# Changing a nanobody against a Kibdelosporangium DUF4180 protein

The target was a DUF4180 domain-containing protein from Kibdelosporangium: MTDQLEHIEDVPVFVLGADGPALATENDALDLIVAAGHHGADAKWAVVPASRLCSDFFTLSTGFAGMMAQKFTSYGVGLVILGDVSGYASKPFQDWVRETNKGRHVWFARDKQHLAELLRG

The starting nanobody, numbered sequentially along its chain, was: QVQLVESGGGVVQPGRSLRLSCAASGFTYDYYVSGWYRQAPGKQRELVAYIFQDIDYRRYADSVKGRFTISRDNSKNTMYLQMNSLKPEDTAVYYCARLEFDNGKRWYWGQGTQVTVSS

Co-folded model of the target and the binder:
Amino acid sequence: MTDQLEHIEDVPVFVLGADGPALATENDALDLIVAAGHHGADAKWAVVPASRLCSDFFTLSTGFAGMMAQKFTSYGVGLVILGDVSGYASKPFQDWVRETNKGRHVWFARDKQHLAELLRG
Amino acid sequence: QVQLVESGGGVVQPGRSLRLSCAASGFTYDYYVSGWYRQAPGKQRELVAYIFQDIDYRRYADSVKGRFTISRDNSKNTMYLQMNSLKPEDTAVYYCARLEFDNGKRWYWGQGTQVTVSS
Repeated sequence: MTDQLEHIEDVPVFVLGADGPALATENDALDLIVAAGHHGADAKWAVVPASRLCSDFFTLSTGFAGMMAQKFTSYGVGLVILGDVSGYASKPFQDWVRETNKGRHVWFARDKQHLAELLRG
Repeated sequence: QVQLVESGGGVVQPGRSLRLSCAASGFTYDYYVSGWYRQAPGKQRELVAYIFQDIDYRRYADSVKGRFTISRDNSKNTMYLQMNSLKPEDTAVYYCARLEFDNGKRWYWGQGTQVTVSS
């Protein structure tokens, strides 16, 4: 359960391990951007298990999800939230999940097979 | 033409200091991370320190924490690495690097500057 560089559909992705402290601050997002893009990794996407995100991420009014999305977009690293997020009942959050998956900056993928489908198409 | 040019390397005794500079020219993209990497003979290139352009956030490899300081002067388009309490294991070619994700390019590299720490 360590951080790994993987290739999915021939796209380099940096997969954050499922174990570890929650990503809870702007600095955590910045560190992940560098980890994904550092020499030897050169990942197009950072893949974060949903379990590694603090509860503020899933409550849009806190601004944390918005800050993360903005930083990843500004620095040109795609962000994937990996896992089942259907249990978060907030309509604004689920609307955002649906809308952001139409773009190419932040994706929600249920699993790596779903991520492969997003990368293909 | 985009260019990163390092300077400030040299041969020093253990415990001494050096300051590396990295002058950038020709870059037009506003969002980037700047950093220093080093590569010792027979070793992989390793990240030493990085600094974000748009926020005062800096990080260091564990091996240099407390001894090295990265900084920048945006008015001169120059980044610095202050290296204090140098050790023989710091001997390497030091490269400045700029990480931009726009235009499909991720890294730009300088030519490298040699730092040698020996008694």

All structures were computer models, and the effects on binding were predicted from them rather than measured.

## Y32F and F52R

The first mutant removed the hydroxyl from Y32 in the nanobody's CDR1 loop and replaced F52 in CDR2 with arginine. What either residue touched was unknown, because the starting design could not be placed reliably on the target.

The pair was predicted to be neutral, and the start remained the running best. The mutant's placement was uncertain too, so this said little about either position.

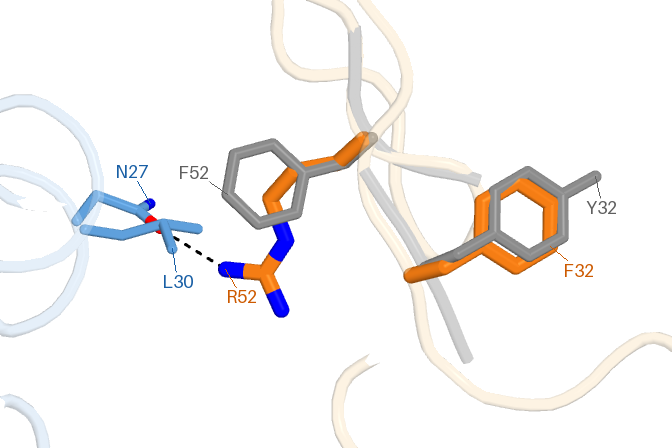
F52R and Y32F near target N27 and L30, with the old binder laid onto the new pose, old side chains in gray, new ones in orange and target residues in blue. Here and below, any dashes link polar atoms that lie close in one sampled model; a bond that most other predictions lack is treated as absent in the text.

## F52I and L99V

Next, the binder's F52 became isoleucine and L99 in CDR3 became valine, again with no known contacts to go on. Predicted affinity was lower, and neither change was kept. Both new side chains were smaller and branched near the backbone, but without a dependable model of the complex, the cause stayed open.

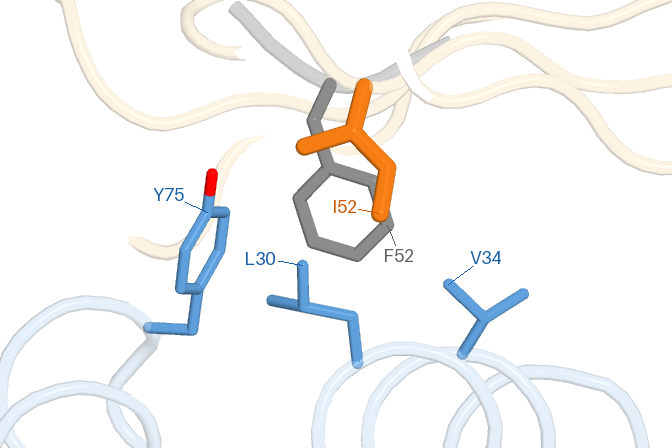
F52I, shown with target L30, V34 and Y75.

## I55D

This change put a negatively charged aspartate in place of the hydrophobic I55 in CDR2, whose partners were unknown. The mutant was expected to be a stronger binder and became the running best.

The nanobody now settled into a well-defined position. Its D55 formed a salt bridge with target K71, hydrogen-bonded to target Y75 and rested against target L30. Pairing with the lysine, which isoleucine cannot do, probably outweighed repulsion from the target's nearby E26.

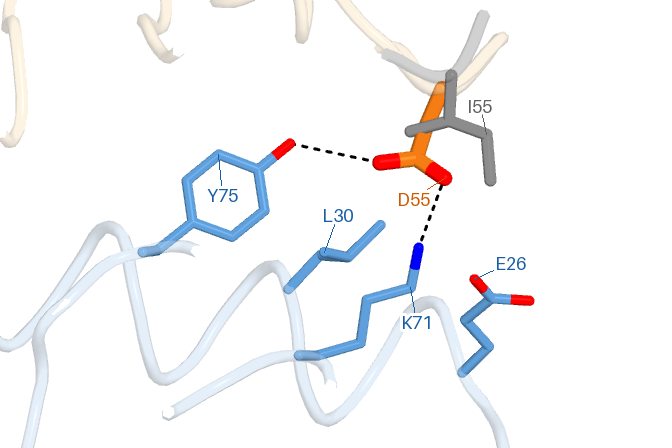
I55D among target E26, L30, K71 and Y75.

## Y31W and Y57M

Two binder tyrosines changed together. Y31, which lay against target Y75, became tryptophan. Y57, which covered target N27, L30 and D31 and hydrogen-bonded to that aspartate, became methionine.

The combination was predicted to be deleterious, and the binding position became uncertain again. Methionine offered neither the ring nor the hydroxyl of Y57, a plausible cause, although the bulkier tryptophan may also have contributed.

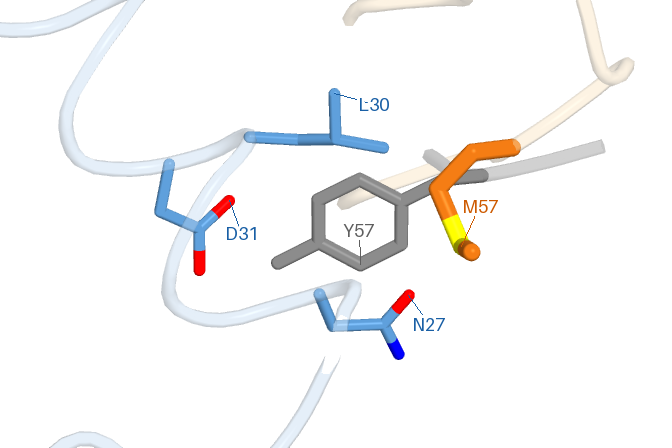
Y57M beside target N27, L30 and D31.

## Q53S and N103G

This mutant shortened Q53 in CDR2 to serine and N103 in CDR3 to glycine. Neither original residue had a consistent partner on the target. Predicted affinity was higher, and both changes joined I55D in the running best.

S53 only grazed target Y75, as G103 did target K44. The clearer difference was at binder D54, which gained a salt bridge to target K71 and hydrogen bonds to Y75, one involving backbone. Meanwhile, binder D55 gave up its bond to Y75, and binder K105 left target G37. Smaller side chains may have let the loops settle more favorably, but the credit could not be divided between them.

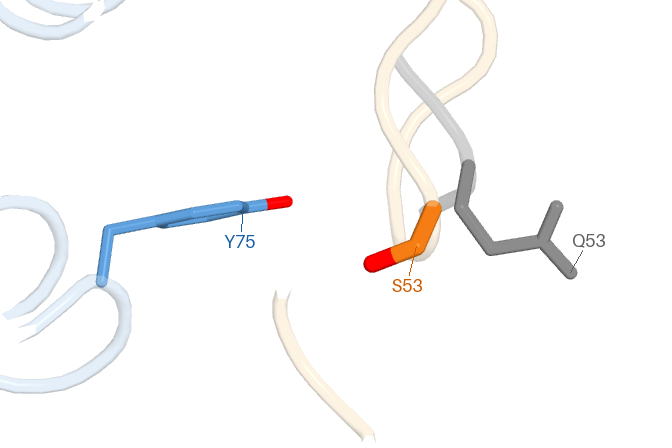
Q53S next to target Y75.

## Y32W

The binder's Y32, which only brushed target Y75, was enlarged to tryptophan. The change was predicted to be neutral and was not carried forward.

W32 made the same glancing contact, so the larger ring apparently found nothing more to hold. Binder D54 lost its backbone hydrogen bond with target Y75, and binder F101 moved off target G76, at no evident cost.

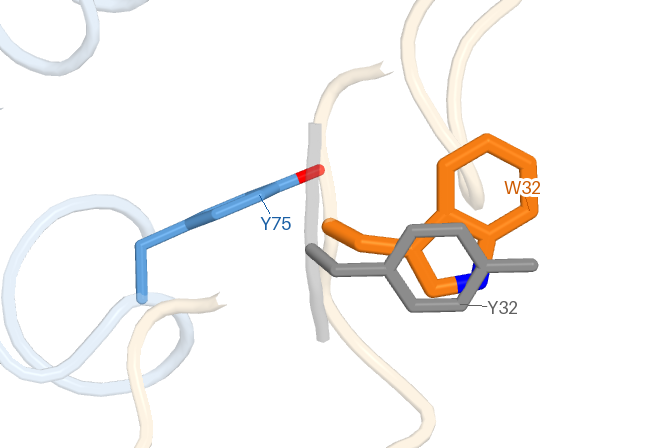
Y32W, shown with target Y75.

## Y57L

Leucine replaced binder Y57, the tyrosine that lay across target N27, L30 and D31. This mutant was expected to be a weaker binder than the running best.

It could not be positioned with confidence. Leucine is hydrophobic, but it lacks a flat ring and its side chain cannot hydrogen-bond to D31, which suggested that this partly polar patch needed more than a greasy partner.

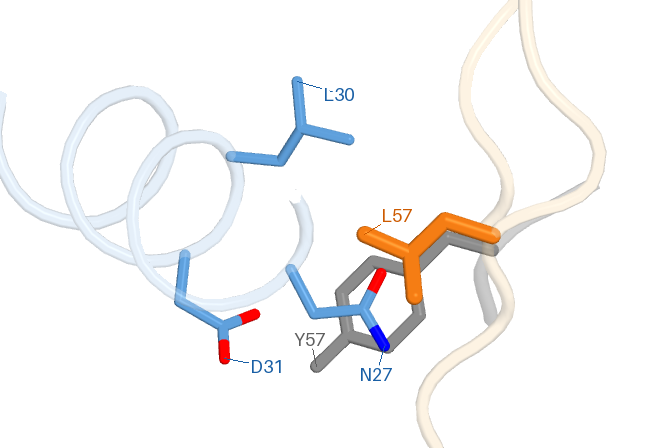
Y57L with target N27, L30 and D31.

## Y29F and R106K

In CDR1, Y29, which lightly touched target S74, became phenylalanine. In CDR3, R106 became lysine. The arginine had leaned on target A43 and hydrogen-bonded to its backbone, despite the positive charge of target K44 close by.

Predicted affinity was lower, and no reliable arrangement emerged. Both changes looked conservative, yet each removed a hydrogen-bonding group, a hydroxyl or a guanidinium, and lysine kept the positive charge. Either loss could have been responsible.

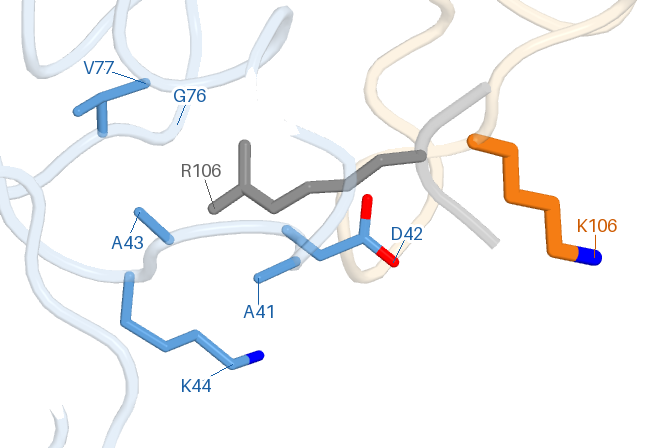
R106K near target A41, D42, A43 and K44.

## Y57G

Glycine took the place of binder Y57, whose side chain contacted target N27, L30 and D31. The change was predicted to be strongly deleterious.

As with methionine and leucine here, the nanobody's placement became unclear. The larger penalty fitted the idea that those side chains had preserved some packing, whereas glycine offered none and may also have loosened CDR2.

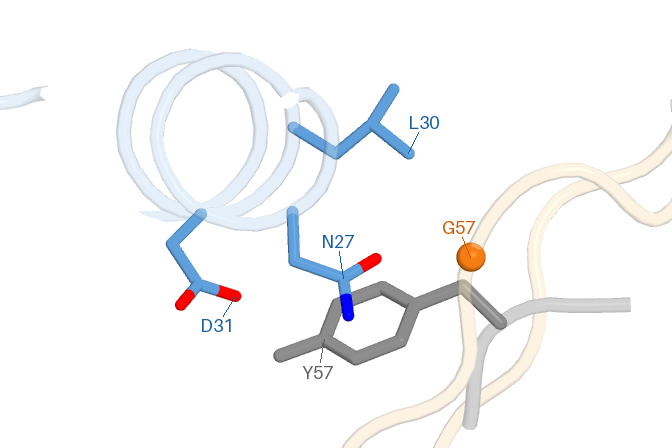
Y57G opposite target N27, L30 and D31.

## K105P

K105 in CDR3, which had no lasting target contact in the running best, became proline. This mutant was expected to be a much stronger binder, and the change was carried forward.

P105 nestled against target G37, A41 and D42, where a helix gives way to a loop. Binder F101 also reached target A36, although D54 lost its backbone hydrogen bond with target Y75. The compact ring probably suited the small glycine and alanine residues there, and proline's restricted backbone may have held CDR3 in a useful shape.

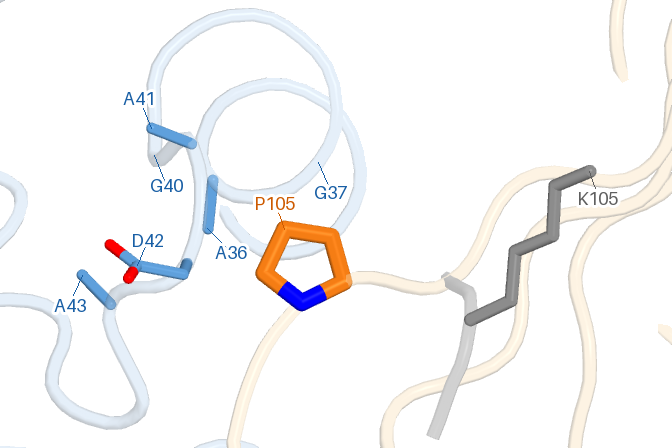
K105P near target A36, G37, A41 and D42, with the old binder laid onto the new pose.

## F52Y and Y57F

This mutant added a hydroxyl to binder F52, which sat against target L30, V34 and Y75, and removed the one through which binder Y57 bonded to target D31. Predicted affinity was lower than for the running best.

Both rings kept their packing partners, and Y52 added a hydrogen bond to the backbone of target L30, but F57 could not bond to D31. That loss may have outweighed the gain, or a hydroxyl may have been costly in the hydrophobic surroundings of position 52.

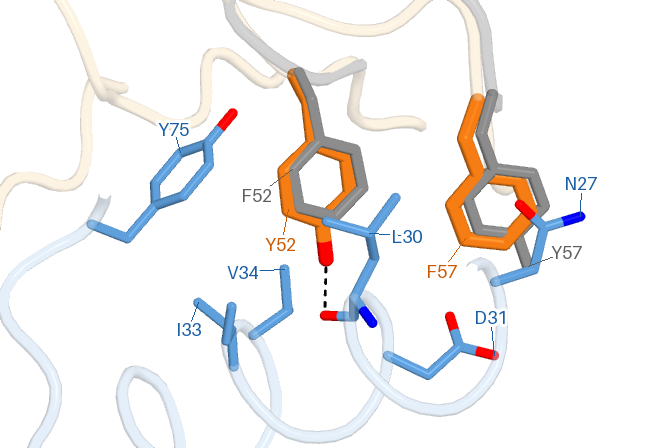
F52Y and Y57F with target N27, L30, D31, V34 and Y75.

## D55G and P105Y

Binder D55, which paired with target K71 and touched L30, became glycine. Binder P105, seated on target G37, A41 and D42, became tyrosine. The result was expected to be a much weaker binder.

G55 made no consistent contact. Y105 hydrogen-bonded to the backbone of target I33 and G37 and met A36, G37, A43 and V77. However, binder L99 and F101 lost their packing on target G37 and A36 respectively, and binder Y29 lost a hydrogen bond to the backbone of target S74. Tyrosine may have crowded its neighbors, but the missing salt bridge and lost proline rigidity were also plausible causes.

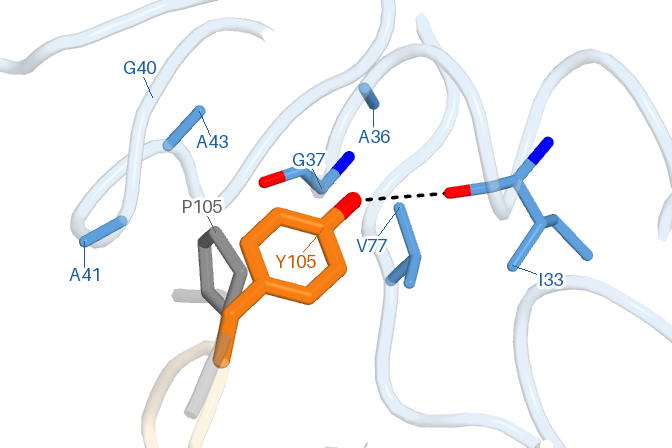
P105Y among target I33, A36, G37, A43 and V77.

## F52M and G103N

Methionine replaced binder F52 on the target's L30, V34 and Y75. Binder G103, which skimmed target D42, A43 and K44, returned to asparagine. Predicted affinity was essentially unchanged, so the running best stood.

M52 kept the same partners, suggesting that a flexible hydrophobic chain could substitute for the ring. N103 rested on target K44, while binder D55 lost its salt bridge to target K71. Gains and losses may have offset each other.

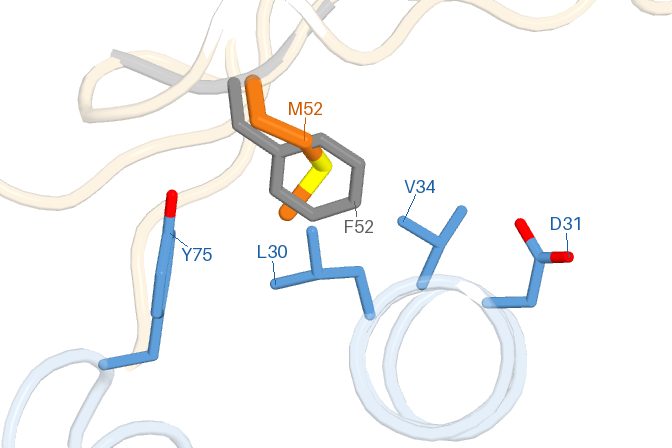
F52M beside target L30, D31, V34 and Y75.

## E100D

E100 in CDR3, which had no regular contact with the target, was shortened by one carbon to aspartate. The change was predicted to be strongly deleterious.

D100 had no target partner either, but contacts shifted elsewhere. Binder Y29 and Y37 lost hydrogen bonds to target S74 and H38, and F101 left target A36, while binder R59 and L99 gained packing on target D31 and V34. No direct contact explained the penalty, though glutamate may have supported the shape of CDR3.

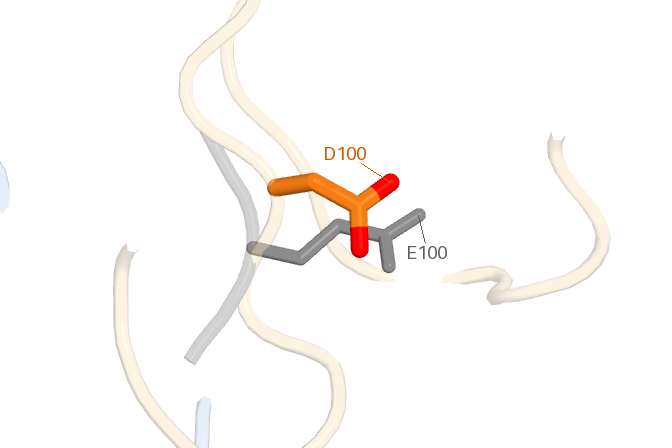
E100D, with no target residue close enough to be drawn.

## Y32L

Binder Y32, still only at the fringe of target Y75, became leucine. Predicted affinity was much lower.

L32 still brushed Y75, but binder D54 lost its salt bridge to target K71 and its hydrogen bond to Y75, and binder Y29 lost its bond to target S74. Binder D55 picked up a bond to Y75. Since tryptophan had been tolerated here, an aromatic ring probably helped brace the neighboring loops.

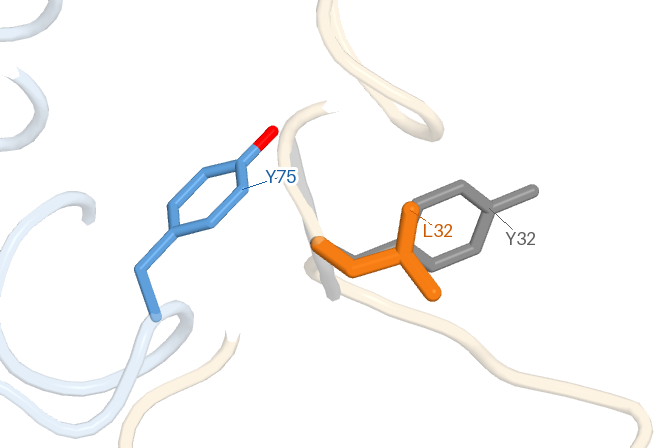
Y32L next to target Y75.

## F101Y

A hydroxyl was added to F101 in CDR3, whose ring sat among target I33, A36, G37, Y75, G76 and V77. The change was predicted to be neutral and was not kept.

Y101 hydrogen-bonded to the backbone of target I33 and G37 but retained packing only with G76 and V77, while binder P105 gained contact with target G40 and A43. The new interactions seemed roughly to repay the lost ones.

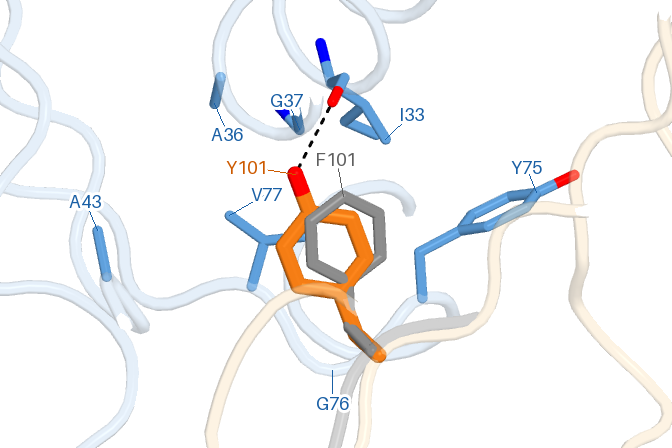
F101Y among target I33, A36, G37, Y75, G76 and V77.

## What this target wants from a binder

The best design overall carried Q53S, I55D, N103G and K105P. Its interface was modelled with confidence, and its predicted affinity was far higher than the start's.

Its sequence was: QVQLVESGGGVVQPGRSLRLSCAASGFTYDYYVSGWYRQAPGKQRELVAYIFSDDDYRRYADSVKGRFTISRDNSKNTMYLQMNSLKPEDTAVYYCARLEFDGGPRWYWGQGTQVTVSS

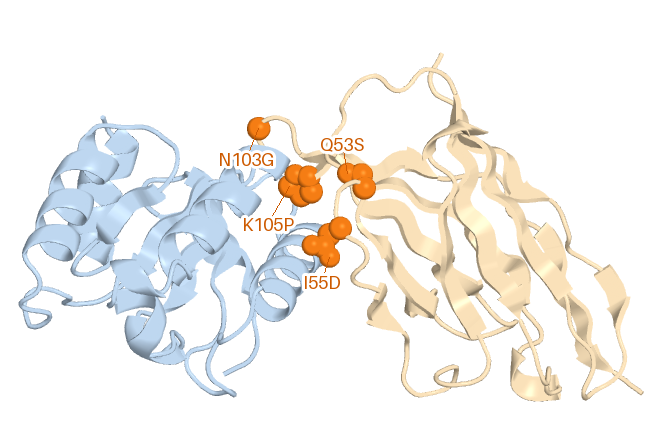
The whole final complex, with the target in pale blue, the binder in pale orange and side chains that differ from the start as orange spheres.

In CDR2, the predictions favored aspartates at 54 and 55 facing target K71, and a sizeable hydrophobic residue at 52, phenylalanine or perhaps methionine, against target L30, V34 and Y75. They preferred tyrosine at 57, supplying both packing and a hydrogen bond to target D31, which binder Y50 and R59 also engaged. Small residues at 53 and 103 were favored as a pair.

In CDR3, they favored an aromatic ring at 101 and proline at 105, gathered with L99 and W107 around target G37. The binder's Y29 and Y31 held the patch at target S74 and Y75, its V33 met target V34, and its framework Y37 bonded to target H38.

The predictions argued against removing the ring at binder position 57 or 32, shortening E100, or making the paired changes D55G with P105Y and Y29F with R106K. Positions 32 and 100 deserved particular care: they hardly met the target, yet a single change at either sharply lowered predicted affinity.